# Side-chain swaps in a minibinder for a ComF family protein

The target is a ComF family protein from *Atopococcus tabaci*, or possibly one domain of it.

Target sequence: MKWKKQYPHKDFSHTALYVYEGLFREWLQAYKFKGDYRLASFFRSDLRQAIRSLKPIDIIIPIPVSEASLRKRGFNQVEGLLEAASIPFLPVLEHIGRGKKQSEKKRAERLNSPQPFQIKEAFKEKIKNKRVLIVDDVYTTGRTIFHAREVLEKEKTAQIQTLTLAR

Starting binder sequence: SEARRRRLLRSLRRQERAGERYVAEFEREVESGEVVSEEDVEAYLAVRRALERNREKILRELAQ

Predicted structure:
Amino acid sequence: MKWKKQYPHKDFSHTALYVYEGLFREWLQAYKFKGDYRLASFFRSDLRQAIRSLKPIDIIIPIPVSEASLRKRGFNQVEGLLEAASIPFLPVLEHIGRGKKQSEKKRAERLNSPQPFQIKEAFKEKIKNKRVLIVDDVYTTGRTIFHAREVLEKEKTAQIQTLTLAR
Amino acid sequence: SEARRRRLLRSLRRQERAGERYVAEFEREVESGEVVSEEDVEAYLAVRRALERNREKILRELAQ
């Protein structure tokens, strides 16, 4: 993907638990379809261990679901993983345009805005000078992680780490 | 390359351990007399089958 080559200095160390192959691939398909607690807890031990092995973290921030995905799936799959692992988190991020007027949403798409996320107002003060961990399920092109990292860097966080289950 | 193959094998073995833990926990729940649904049994059997496929993939990678 050319966009990774364009932003090499922003695509530094990322932690992924698994390669996106094997049992993980089959599990993910089932989990996203059903949203069952037993499936959400499948990798909880490895998830907890991976987070424990990172540099110190004050706040864990899940990637938000898009409006389309929420309508289709009915839940945030990343939050489900954290809940099933008994890992506290703050839902700091939201998609731009969620709960916004149709005209504002279409204008952003027409302008081809690169940033899909914003920080919920209630959390702006809470994340200042905090060490944060961004969590998502799969790292593919890195676009999602890059955009989440970008918006959090602007809010004077102390440190940002990123984690996905697979890559 | 050899480095990628080693990463894949490490990942597949870690996934195998997670699946074995899931299976063992389910079996302990059944043995303890907990009520489980038919959906839970179906999921358990699907995980058992996926574990078999994952083990076969590990063996194929080791044979290379």

All structures and changes in binding described here come from prediction, not measurement.

## Q15Y and D40Y

After the swaps Q15Y and D40Y, predicted binding falls sharply, and the variant has no reliable placement on the target. In the starting design, Q15 on the binder's first helix lies against target Y18, L23 and F24 and hydrogen-bonds to the backbone of E21, L23 and F24. D40, on the second helix, forms a salt bridge with target R38. Tyrosine can reproduce neither the compact amide nor the negative charge, so either swap could be responsible.

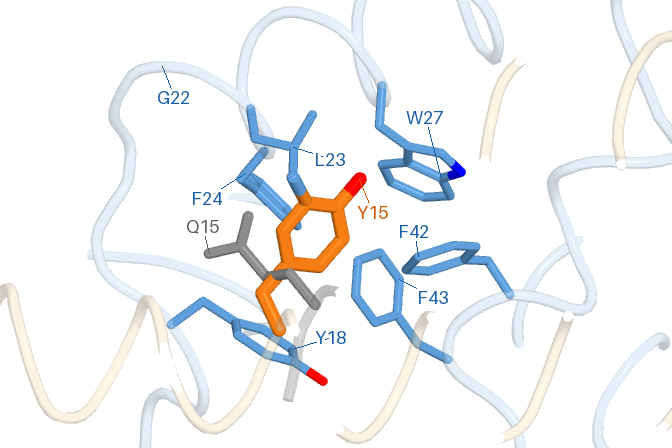
Q15Y near target Y18, L23 and F24, with the old side chain in gray, the new one in orange and target residues in blue. Dashes in these pictures mark polar contacts in a single prediction; the text counts only contacts that most of the models share.

## R14W and E29Y

According to the prediction, the variant with R14W and E29Y binds far worse than the starting design, and its position is uncertain. Both sites are on the first helix. R14 ordinarily hydrogen-bonds to the backbone of target L17 and touches Y18 and D46, while E29 pairs with target R38. Bulky rings probably make poor substitutes for these flexible, charged groups, though their effects cannot be separated.

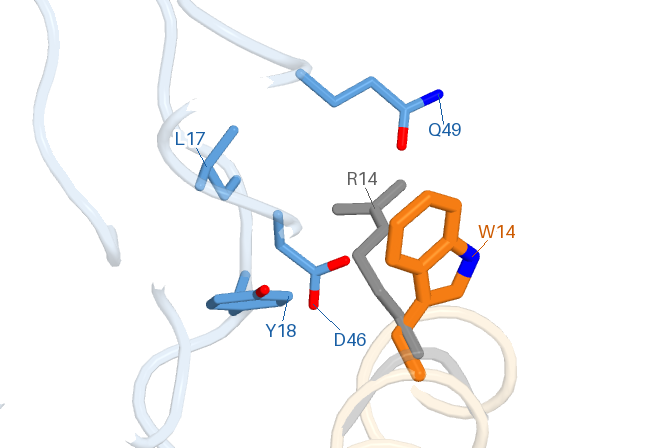
R14W with target L17, Y18 and D46.

## N54R

Set against the starting design, N54R is computed to be far worse, with no dependable binding arrangement. On the second helix, N54 rests against target L23 and hydrogen-bonds to its backbone. Arginine also donates hydrogen bonds, but it may be too long for so close an approach.

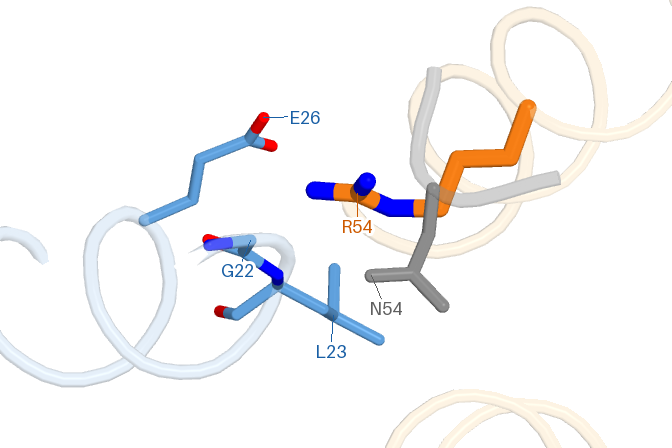
N54R with target G22, L23 and E26.

## L51E

If you make L51E, predicted binding drops steeply and the complex becomes ill-defined. L51, on the second helix, only grazes target L23, so lost contact hardly explains the result. A charge may be costly beside that hydrophobic residue, or the leucine may support the binder's own fold.

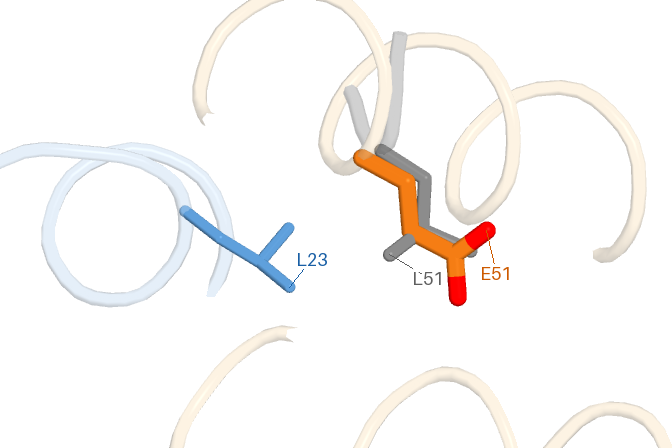
L51E, laid onto the earlier design's pose, beside target L23.

## S11A

Carrying S11A, the binder is expected to interact far more weakly than the starting design, and it finds no convincing position. S11, on the first helix, nestles against target Y18 and V19 and hydrogen-bonds to the V19 backbone. Alanine removes only the hydroxyl, which suggests that this small polar group helps locate the helix on the target's loop.

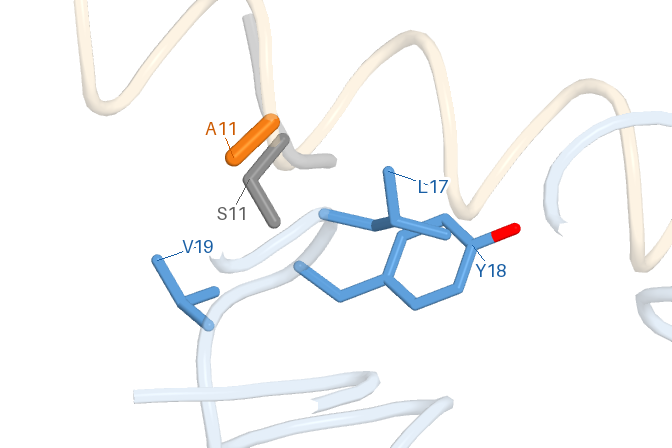
S11A with target L17, Y18 and V19.

## R14I

Predicted binding after R14I is greatly reduced, with no trustworthy placement. This swap isolates position 14. Isoleucine's side chain cannot hydrogen-bond to the backbone of target L17 or complement the charge of D46. Tryptophan here also belongs to a much weaker variant, so arginine's reach and polar tip probably matter.

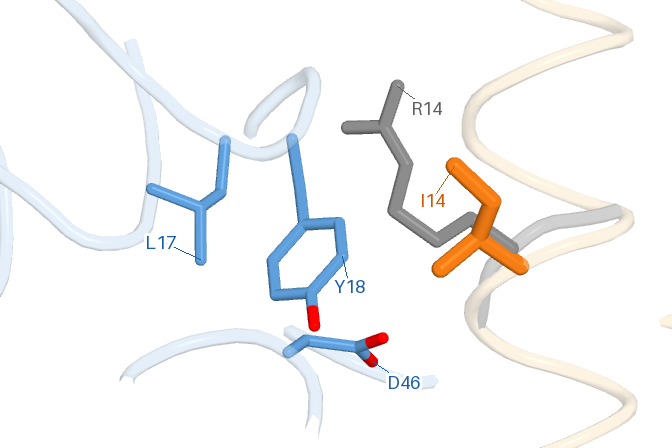
R14I with target L17, Y18 and D46.

## R53E

The prediction has the R53E variant binding about as well as the starting design, which is retained. R53, on the second helix, forms a salt bridge with target E26, whereas E53 has no lasting target contact. Elsewhere, binder A50 gains contact with target L23, and binder D40 loses its close packing with target R38. Since even charge reversal is tolerated, the bridge to E26 appears dispensable.

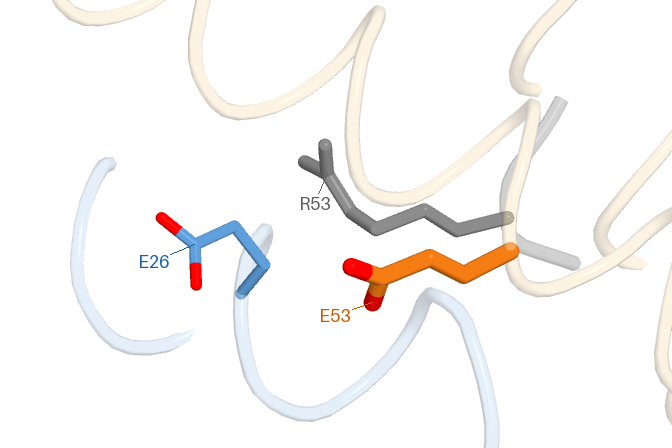
R53E beside target E26.

## K57Y

Compared with the starting design, K57Y gives better computed binding and becomes the best design so far. K57, late in the second helix, lies along target E21 and forms a salt bridge with it. Y57 gives this up and settles against target G22. Glycine leaves its backbone exposed, and covering it with a flat ring plausibly gains more than the flexible ion pair provides. Y57 is carried forward.

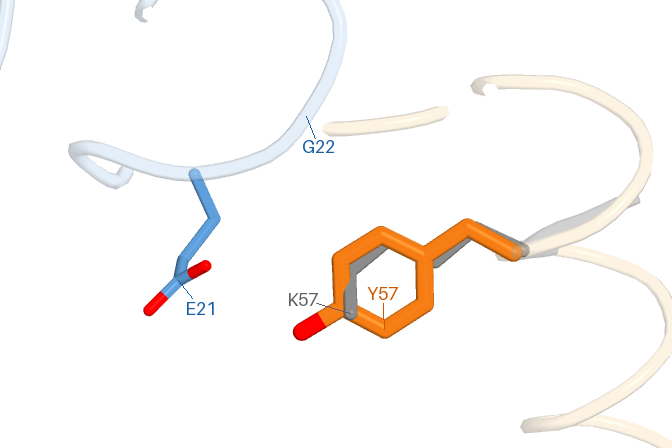
K57Y with target E21 and G22.

## A50D

Make A50D in the Y57 design, and expected binding goes far down, with no clear docking position. A50, on the second helix, sits against target E26. Aspartate adds bulk and negative charge next to that glutamate, so crowding and repulsion are both likely explanations.

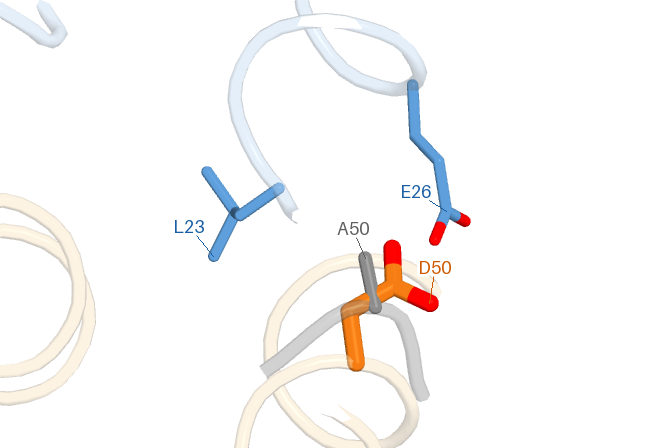
A50D, laid onto the earlier design's pose, near target L23 and E26.

## Y22F

With Y22F, the binder's modelled interaction roughly matches that of the best design so far. On the first helix, Y22 lies against target R38 and F42. Phenylalanine preserves these contacts and adds target L39, which binder A43 now touches too. The ring apparently matters more than its hydroxyl. The swap is not kept.

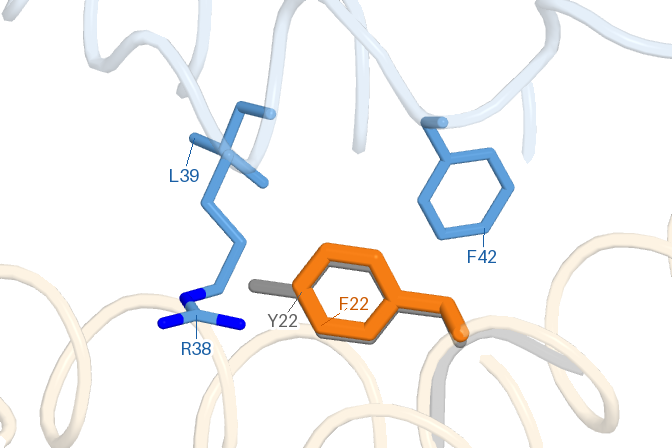
Y22F with target R38, L39 and F42.

## L8I and R53K

After L8I and R53K, predicted binding is much weaker than for the best design so far. L8, early in the first helix, spans target V19 and E21, but I8 reaches only V19. K53 still touches target E26 without forming a salt bridge, and binder A43 gains contact with target L39. The tolerance of R53E casts suspicion on position 8, although this pair does not isolate it.

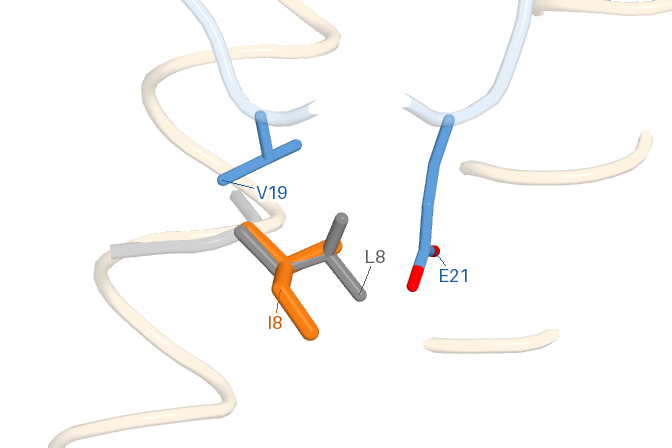
L8I with target V19 and E21.

## E39R

According to the prediction, E39R binds much like the best design so far and is not adopted. On the second helix, E39 only brushes target K34, while R39 hydrogen-bonds to that residue's backbone. A bond at the interface's rim may gain little over bonding to water.

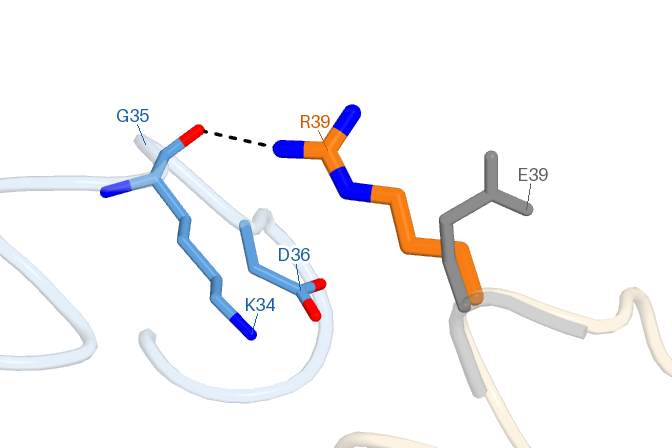
E39R with target K34, G35 and D36.

## L8V and E25R

Against the best design so far, the combination of L8V and E25R is computed to be far worse. V8 scarcely reaches target V19 and loses E21. Farther along the first helix, E25's salt bridge with target R44 gives way to neighbouring positive charges. Binder Y22 also shifts from target R38 to L39, and binder E29 loses its bridge to R38, although binder D40 no longer sits near the like-charged target D36. Poorer packing and repulsion could each contribute.

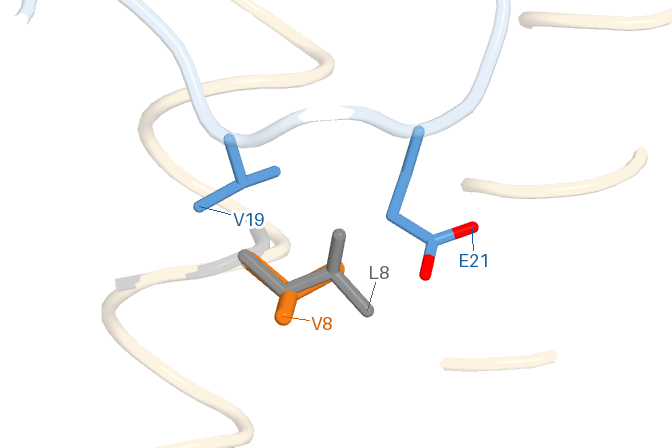
L8V with target V19 and E21.

## A46F and N54H

If you make A46F and N54H together, predicted binding rises, giving a new best design so far. Both sites lie on the second helix. A46 has no persistent target contact, but F46 reaches target E26 and A30, while binder A50 loses contact with E26. H54 preserves the contact and backbone hydrogen bond with target L23 and also touches G22.

Unlike arginine, histidine seems compact enough to keep that bond while covering more surface. Neither swap can be credited alone, and both are carried forward with Y57.

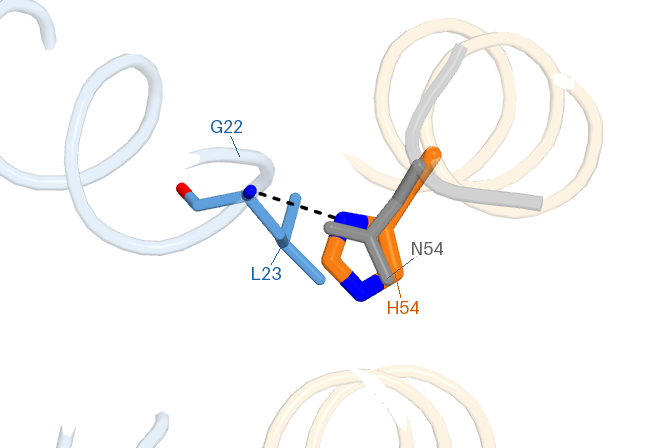
N54H with target G22 and L23.

## E39R alongside F46 and H54

Carrying E39R, the updated binder has a predicted affinity close to that of the best design so far. Here E39 just skims target D36. R39 contacts it, forms a salt bridge with it and hydrogen-bonds to the backbone of target K34. Water may compete effectively for these groups despite the apparent fit, and E39 stays.

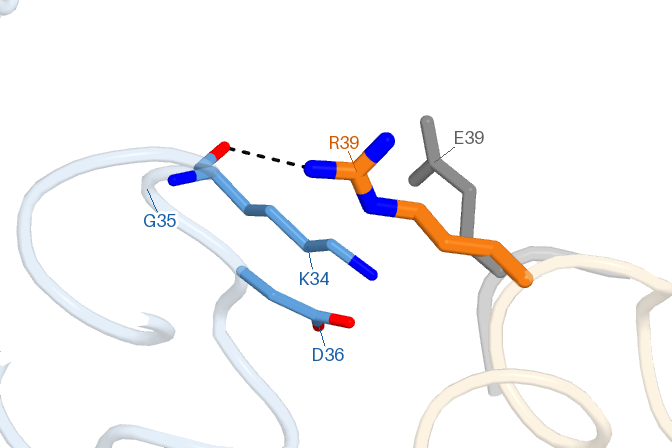
E39R near target K34, G35 and D36.

## V23L and E39R

Expected binding after V23L and E39R is essentially unchanged from the best design so far. Binder position 23, on the first helix, makes no sustained target contact as either valine or leucine. R39 now only grazes target K34, G35 and D36, suggesting that its polar contacts form inconsistently. Neither swap is kept.

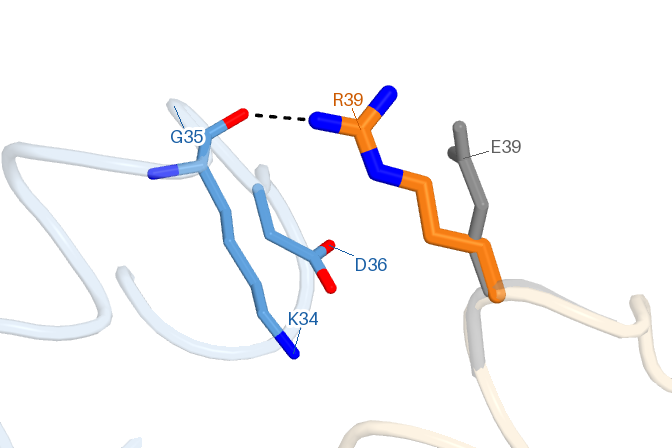
E39R beside target K34, G35 and D36.

## Y22F and F46R

The variant with Y22F and F46R is predicted to bind about as well as the best design so far, which remains in place. In that design, binder Y22 also hydrogen-bonds to the backbone of target R38. F22 loses this bond but keeps contact with target R38 and F42 and adds L39. R46 exchanges the ring's contacts with target E26 and A30 for a salt bridge to D36. Gains may offset losses, and phenylalanine does not appear essential at binder position 46.

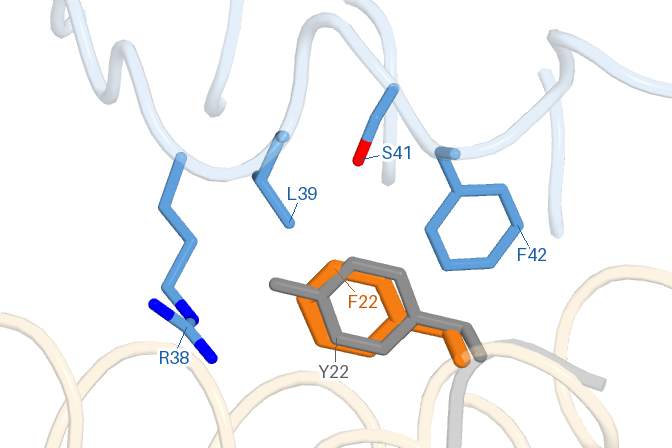
Y22F with target R38, L39, S41 and F42.

## The final design

The best design overall carries A46F, N54H and K57Y. It is predicted to bind far better than the starting design, with a confidently modelled interface.

Final binder sequence: SEARRRRLLRSLRRQERAGERYVAEFEREVESGEVVSEEDVEAYLFVRRALERHREYILRELAQ

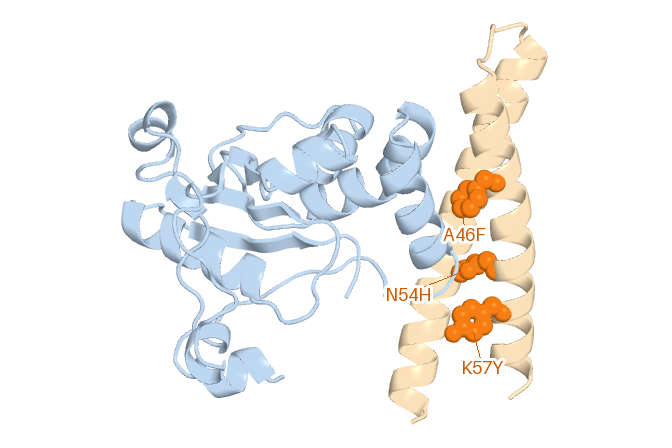
The final complex, with the target in pale blue, the binder in pale orange and side chains that differ from the start as orange spheres.

## What this target wants from a binder

The predictions favor precise hydrogen bonds to the target's backbone from L17 to F24. The binder supplies them through a small hydroxyl at S11, a long basic side chain at R14, an amide at Q15 and a compact polar ring at H54. The evidence is most direct for S11 and R14, where single swaps are very costly. Leucine appears preferable to isoleucine or valine at binder position 8, though both alternatives come paired with other swaps.

The predictions also favor a ring at binder position 57, over target G22. Tyrosine or phenylalanine serves at position 22, joining binder A18 and V47 around target F42, while position 46 appears to accept a ring or arginine. Acidic side chains at binder positions 25, 29 and 40 complement target R44 and R38 and are sensible to retain, although none is tested alone.

The swaps to avoid are those that put acids at binder positions 50 or 51, put arginine at 54 or remove the backbone-binding groups of the first helix. Changing the charge at binder positions 39 or 53 makes little predicted difference, so an added contact need not mean a better design.